# Single-residue changes in an antibody Fv against a Trichinella Pol polyprotein

The surface covered by the binder consisted of a helical face of mixed nonpolar and polar residues, the loops beside it and the N-terminal segment of the target chain. The target was the retrovirus-related Pol polyprotein from transposon TNT 1-94 of Trichinella, of which the sequence used may be one domain.

Target sequence: MDFKLQVDKLESASNWSRWKRQIQLVLRHHAVLEVATGKKVAPMAPPAGSNAENLKKHEEALKAFEKEDTLAQLILVSSMNDANVELTATSKSSAEIWQKLTAMSY

Starting Fv: VH: QVQLVQSGAEVKKPGASVKVSCKAFGYRILSDQIHWVRQAPGQGLEWVGWIFPGRGLINYAQKFQGRVTMTRDTSISTAYMELSRLRSDDTAVYYCARRGILNIESQIWGQGTMVTVSS VL: DIQMTQSPSSVSASVGDRVTIACRASESIFYNLNWYQQRPGKAPQLLIYAADDLKSGVPSRFSGSGSGTDFTLTINSLQPEDFATYYCQQSDFFPSTFGGGTKLEIK

The predicted pose of the binder on its target:
């Protein structure tokens, strides 16, 4: 069923490719890979004047997305060394963390 | 050599607040969760919540929502739990525990902080 | 909330005995069950995680089993240092919850 993958912490460009492969497996196992990579984004606000049912559905979808993003952030940051945690400290979402790490000269 | 050291015992009156500290030695509190668990005298363990100090992310048990605040100061490797509007049934030993996200086996517990709430 | 029910609440046993402690979850928690040992006046210490994985350094006389809702901690050949209270915990479903504890006393 579930597997236990040991992920060495991201240090630098020297272990980026291995780290990325391993962390993508963990993110996929937890069903948050698309949130972490930015392929799944926060649900759009409903049109102005939407009825109460549609507003409630939006709130529920937003909460589900935020829960997924929180889990993705926990997974990503727990697998990074202190320097990388500090480097990404201003990112506000898992996708921003991912983009910042990807944009570094690896 | 890695340990968590908690602040000393507190005696408080009902309605007051208490803030318990949890200082890490031997590592920085950046990439692991800090959980808070309490135990009333002669009773079992009750989970209060966690903070992830590297991101400032928090999660509180519903029972404590609105009364508990978990914070941290990563520059001194310290997590805090503050509980407000204290009642006598908040009398307990409060533990902090470091826990890895992907490595549940990696756990370090503080020694506990007795908080006594009495009139 | 997922309720964790431990039984028995206490047990008396002799050195060398086999002791079994049960923990039942009110909903399936799959294999996401931890066992803790707490000696008097001390913080809890992790024994077993993921239902049946021993923490490094825990003696092999301890074993865990189960999945879904029904879990068991077994101590084979009880030793004097095994006096303690034992707690199960599920930690993967909000909020994390503990069982009520099982106090193990040596007769």
């Amino acid at each position: 069923m579930d597997f236990k993958l040991q992920v060495d912490k991201l240090e630098s460009a020297s272990n980026w490719s291995r780290w990325k492969r391993q962390i993508q497996l963990v993110l996929r196992h937890h069903a948050v890979l698309e949130v972490a990579t930015g392929k799944k984004v926060a649900p759009m606000a409903p049109p102005a004047g939407s009825n109460a049912e549609n507003l409630k559905k939006h709130e529920e979808a937003l909460k589900a997305f935020e829960k997924e993003d929180t889990l993705a952030q926990l997974i990503l940051v727990s697998s990074m060394n202190d320097a990388n945690v500090e480097l990404t400290a201003t990112s506000k979402s898992s996708a921003e963390i991912w983009q910042k790490l990807t944009a570094m000269s690896y | 050599q890695v340990q968590l050291v908690q602040s000393g015992a507190e005696v408080k009156k009902p309605g007051a607040s208490v803030k318990v500290s949890c200082k890490a030695f031997g590592y920085r509190i950046l990439s692991d969760q800090i959980h808070w668990v309490r135990q009333a005298p002669g009773q079992g363990l009750e989970w209060v919540g966690w903070i992830f100090p590297g991101r400032g992310l928090i999660n509180y048990a519903q029972k404590f929502q609105g009364r508990v605040t978990m914070t941290r100061d990563t520059s001194i490797s310290t997590a805090y739990m503050e509980l407000s509007r204290l009642r006598s049934d908040d009398t307990a030993v409060y533990y902090c525990a470091r826990r890895g996200i992907l490595n549940i086996e990696s756990q370090i517990w503080g020694q506990g902080t007795m908080v006594t709430v009495s009139s | 909330d997922i309720q964790m029910t431990q039984s028995p609440s206490s047990v008396s046993a002799s050195v060398g005995d086999r002791v079994t402690i049960a923990c039942r979850a009110s909903e399936s928690i799959f294999y996401n069950l931890n066992w803790y040992q707490q000696r008097p006046g001390k913080a809890p210490q992790l024994l077993i995680y993921a239902a049946d994985d021993l923490k490094s350094g825990v003696p092999s006389r301890f074993s865990g089993s189960g999945s879904g809702t029904d879990f068991t901690l077994t101590i084979n050949s009880l030793q004097p240092e095994d006096f303690a209270t034992y707690y199960c915990q599920q930690s993967d479903f909000f909020p994390s919850t503990f069982g009520g504890g099982t106090k193990l006393e040596i007769k």

Binder residues are labelled heavy or light and numbered sequentially along each chain. At the start, heavy W50, F52, L57 and I101 surrounded target L74, while heavy R55 reached the backbone of target T88 and S91. The light chain met target M1 and K4.

All structures and outcomes were predicted by a model, and none was tested experimentally. Each design was compared with its parent, the best design up to that point.

## Heavy L57K

With heavy L57K in CDR-H2, predicted affinity fell sharply. The leucine had rested against target Q73 and L74, whereas the lysine design could not be placed reliably on the target. A charge may be poorly tolerated beside this nonpolar patch.

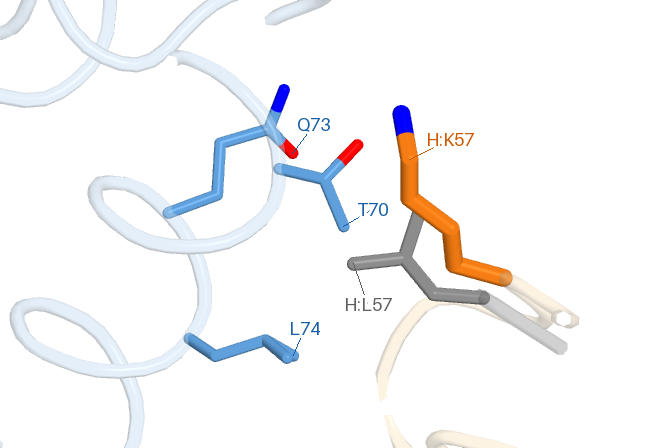
Heavy L57K is shown with target T70, Q73 and L74, with the old side chain in gray, the new one in orange and the target residues in blue. Throughout, dashed lines are the polar contacts of just the one model drawn; the text counts only contacts that most of the models share.

## Light D53N

Light D53N, in CDR-L2, made the Fv far less likely to bind, by the model. The aspartate had formed a salt bridge with target K4, and its neutral counterpart gave no dependable binding geometry. Since the two side chains are similar in size, the charge probably mattered in this parent.

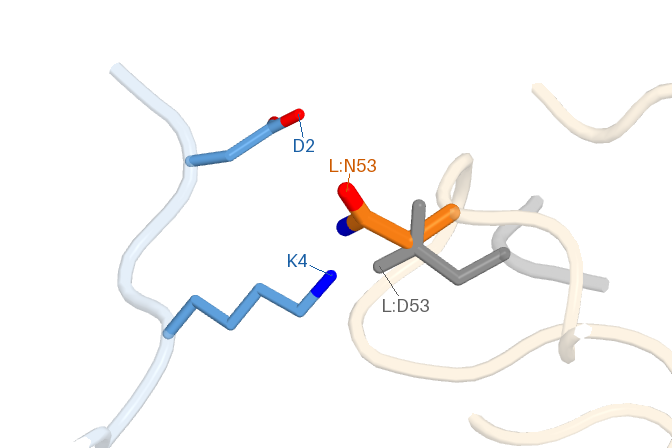
Light D53N is shown with target D2 and K4.

## Heavy S31N

Heavy S31N, in CDR-H1, improved predicted binding and was carried forward. The serine had hydrogen-bonded to target K9 and touched S78. The asparagine instead lay against target V77 and bonded to the backbone of M80. Its longer amide side chain may have been better placed to reach the main chain.

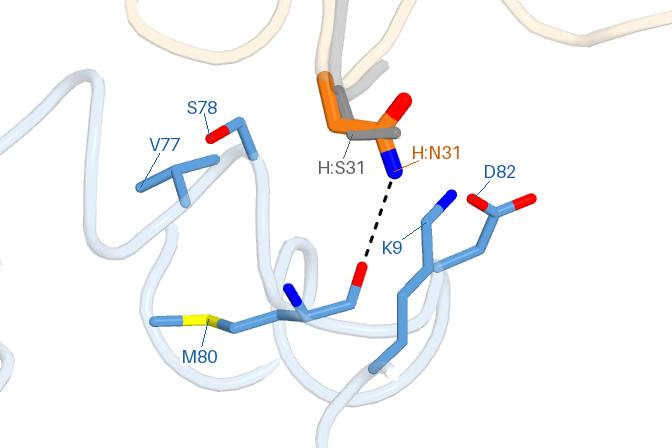
Heavy S31N is shown with target K9, V77, S78, M80 and D82.

## Heavy I101V

The design with heavy I101V in CDR-H3 was predicted to bind more tightly and became the parent. Valine kept the isoleucine's contacts with target L74 and S78. Elsewhere, heavy L57 gained contact with target T70, and heavy N31 lost its packing against target V77. One methylene fewer may have let the loops settle better, although the contacts offered no clear explanation.

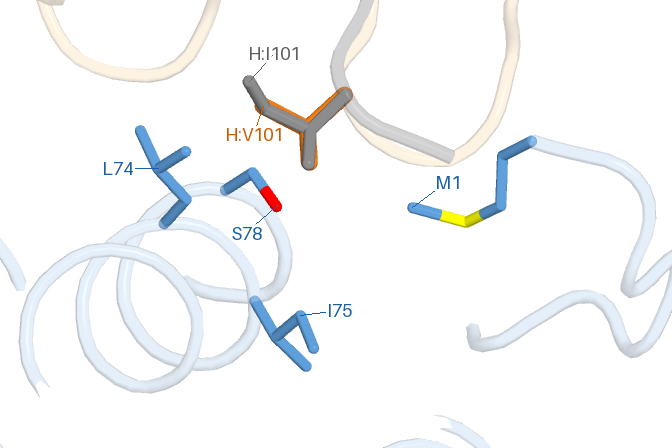
Heavy I101V is shown with target M1, L74, I75 and S78.

## Heavy L57Y

Heavy L57Y reduced predicted binding and was not kept. Tyrosine retained the leucine's contacts with target T70, Q73 and L74 and added a hydrogen bond to Q73. Heavy N31 and L102 picked up target V7­7 and V7, respectively, but heavy R55 lost target V77 and heavy V101 lost target L74. The ring may have disturbed neighboring packing on the helix. Together with the lysine result, this suggested a preference for a medium-sized nonpolar residue.

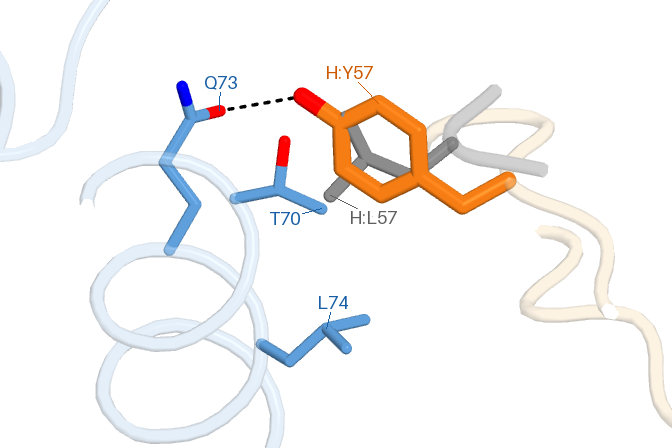
Heavy L57Y is shown with target T70, Q73 and L74.

## Heavy L30I

Heavy L30I, in CDR-H1, was inferior to the parent by the score. Leucine had touched target D82, and isoleucine touched both D82 and V85. These contacts did not explain the decline, though branching nearer the backbone may have suited the loop less well.

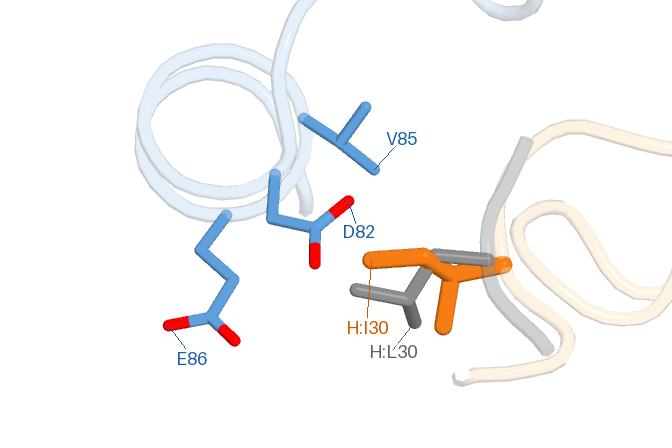
Heavy L30I is shown with target D82, V85 and E86.

## Heavy R55N

The Fv carrying heavy R55N in CDR-H2 was predicted to bind far more weakly. Arginine had lain against target V77 and I97 while hydrogen-bonding to Q73 and the backbone of T88 and S91. Asparagine kept only the bond to target Q73. Heavy W50 gained target T70, but heavy L57 lost target L74. The site appeared to need the reach and multiple hydrogen-bond donors of arginine.

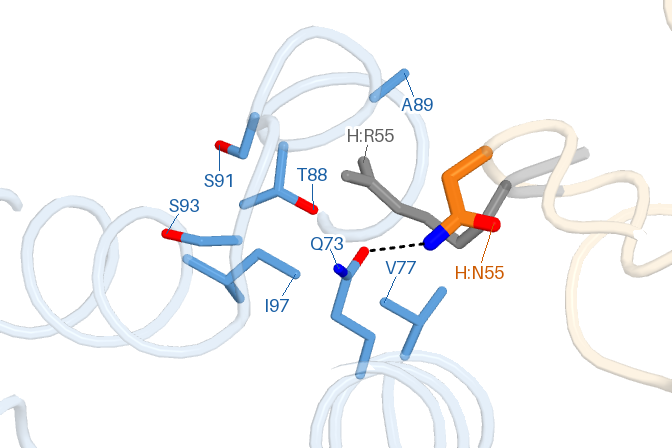
Heavy R55N is shown with target Q73, V77, T88, S91 and I97.

## Heavy W50V

Heavy W50V, in CDR-H2, greatly reduced predicted binding. The tryptophan had covered target L74, and with valine the model found no convincing arrangement of the complex. A small side chain probably could not replace the broad surface of the indole ring.

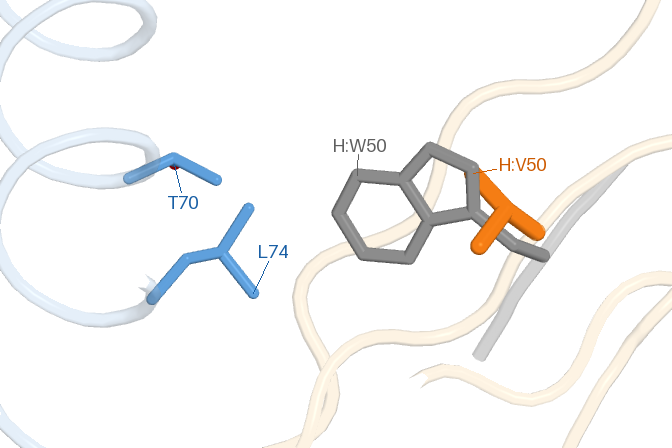
Heavy W50V, superimposed on the parent's pose, is shown with target T70 and L74.

## Heavy L102Y

After heavy L102Y in CDR-H3, predicted affinity fell steeply. Leucine had made nonpolar contacts with target M1 and V26, while the position of the tyrosine design remained uncertain. The larger, more rigid side chain may not have fitted the space.

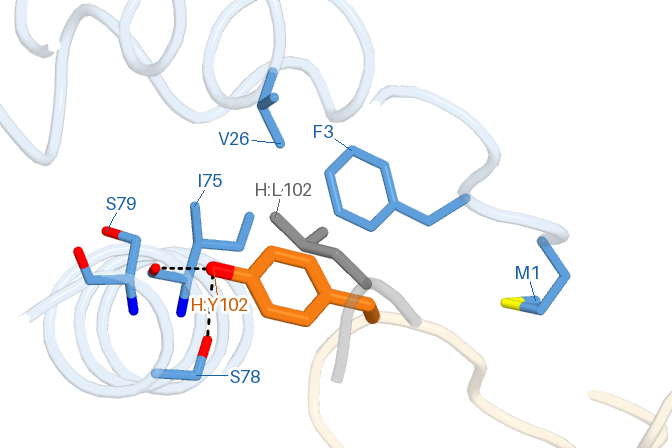
Heavy L102Y is shown with target M1, F3, V26, I75, S78 and S79.

## Light Y31K

Light Y31K, in CDR-L1, raised predicted affinity and was retained. Tyrosine had leaned on target D2, whereas lysine made no persistent contact, so direct contacts did not account for the gain. A positive charge near the acidic target D2 may have helped, as may the space freed by removing the ring.

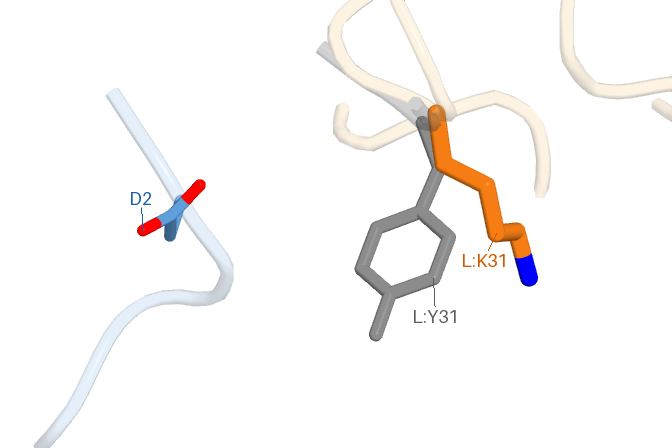
Light Y31K is shown with target D2.

## Heavy G54A

With heavy G54A in CDR-H2, the Fv was more likely to bind, by the model, and became the new parent. Glycine had only grazed target V85, and alanine lightly brushed both V77 and V85. Nearby, heavy R28 gained a salt bridge with target D82, heavy L30 reached target V85, and heavy N31 bonded to the backbone of target V77. Heavy L57 lost target L74. The methyl group may have acted indirectly, by restricting a flexible loop.

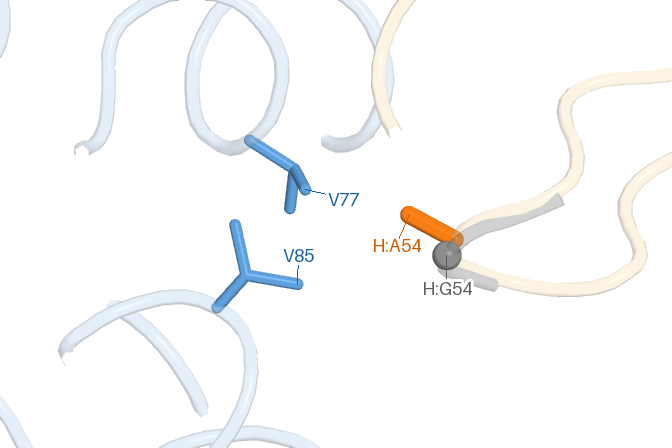
Heavy G54A is shown with target V77 and V85.

## Heavy L30D

Heavy L30D was far inferior by the score. Leucine had rested on target D82 and V85, but aspartate held no stable contact. Heavy N31 lost its packing against target V77 and S78, as did heavy L102 against target L5, although heavy R28 gained packing against target D82. Repulsion from that acidic residue plausibly contributed. Since isoleucine had also fared worse, leucine's shape seemed to matter as well as its lack of charge.

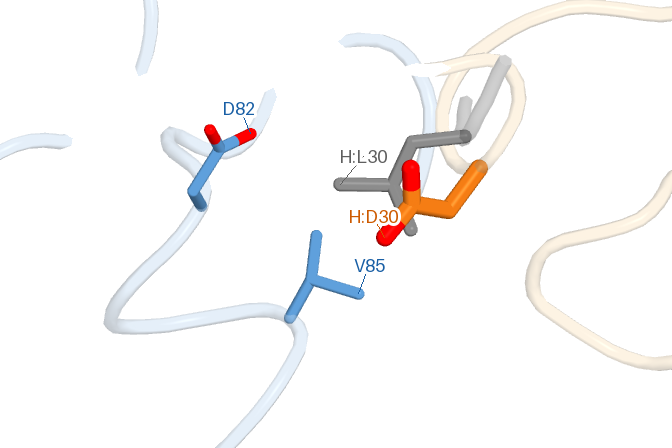
Heavy L30D is shown with target D82 and V85.

## Heavy W50L

The heavy W50L design was predicted to bind much more weakly. In the parent, tryptophan sat against target L74, and leucine, like valine before it, yielded no trustworthy complex. Nonpolar character alone therefore seemed insufficient, pointing to a need for a large, flat ring.

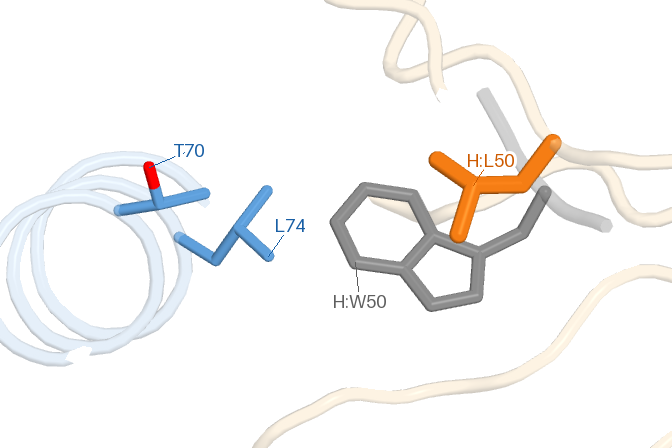
Heavy W50L is shown with target T70 and L74.

## Heavy E105G

Heavy E105G, in CDR-H3, left predicted binding essentially unchanged, and the parent was kept. The glutamate's packing and salt bridge with target K4 disappeared. So did the salt bridge from heavy R99 to target D2 and the contacts of heavy L102 with target L5. However, light D53 paired with target K4, and light F93 met target H30 and L71, which may have offset the losses.

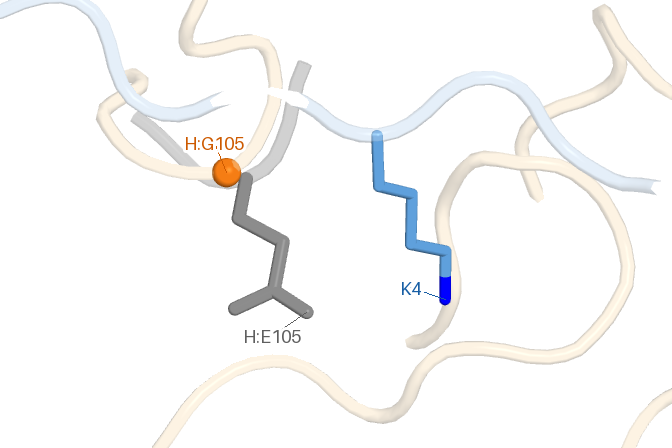
Heavy E105G is shown with target K4.

## Heavy I104H

With heavy I104H in CDR-H3, predicted affinity stayed about the same, and the change was not adopted. Isoleucine had touched target D2 and shared a backbone hydrogen bond with F3, while histidine made no lasting contact. The links from heavy R99 to target D2 and from heavy L102 to target L5 were again lost. The contacts did not reveal why this cost so little.

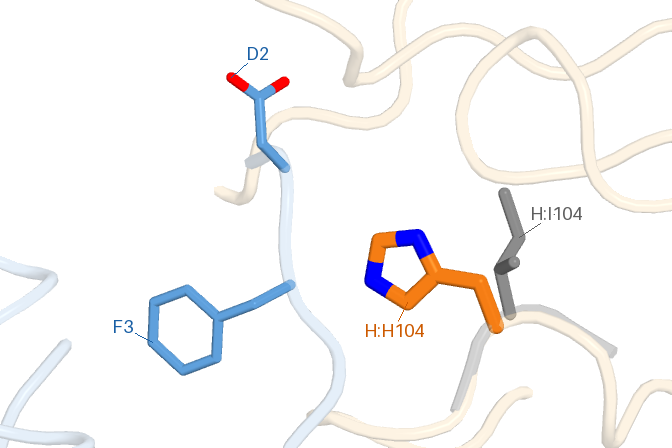
Heavy I104H is shown with target D2 and F3.

## Heavy S31N + heavy G54A + heavy I101V + light Y31K

The best design combined these four changes. It was predicted to bind far more tightly than the starting Fv, and its interface was modelled with confidence.

Final Fv: VH: QVQLVQSGAEVKKPGASVKVSCKAFGYRILNDQIHWVRQAPGQGLEWVGWIFPARGLINYAQKFQGRVTMTRDTSISTAYMELSRLRSDDTAVYYCARRGVLNIESQIWGQGTMVTVSS VL: DIQMTQSPSSVSASVGDRVTIACRASESIFKNLNWYQQRPGKAPQLLIYAADDLKSGVPSRFSGSGSGTDFTLTINSLQPEDFATYYCQQSDFFPSTFGGGTKLEIK

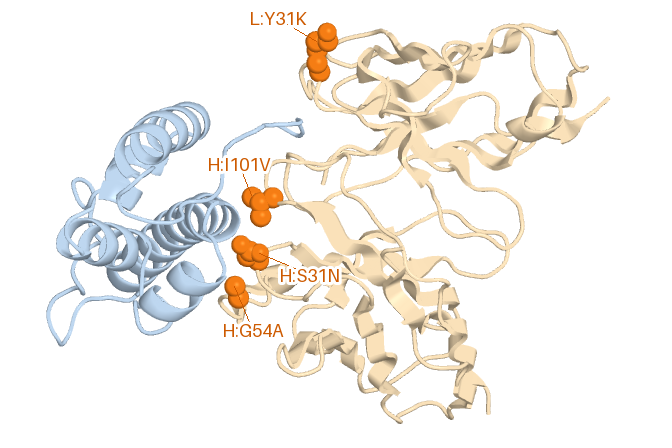
The final complex is shown with the target in pale blue, the binder in pale orange and the side chains that differ from the start as orange spheres.

On the helical face, the predictions favored closely fitted nonpolar side chains around target L74, V77 and S78: tryptophan at heavy 50, valine over isoleucine at heavy 101, and leucine alongside at heavy 57. Heavy F52 shared this patch but was never varied. They also favored side chains able to reach the target backbone, namely arginine at heavy 55 and asparagine at heavy 31, together with alanine at heavy 54 and leucine at heavy 30 beside target D82 and V85.

At the target's N-terminal segment, the predictions favored leucine at heavy 102, lysine over tyrosine at light 31, and an acidic partner for target K4, which either light D53 or heavy E105 appeared able to supply. Heavy 104 and 105 each tolerated the one replacement tried. The changes to avoid, by the model, were shortening heavy W50 or R55, putting tyrosine at heavy 57 or 102, introducing lysine at heavy 57 or aspartate or isoleucine at heavy 30, and neutralizing light D53 while it paired with target K4.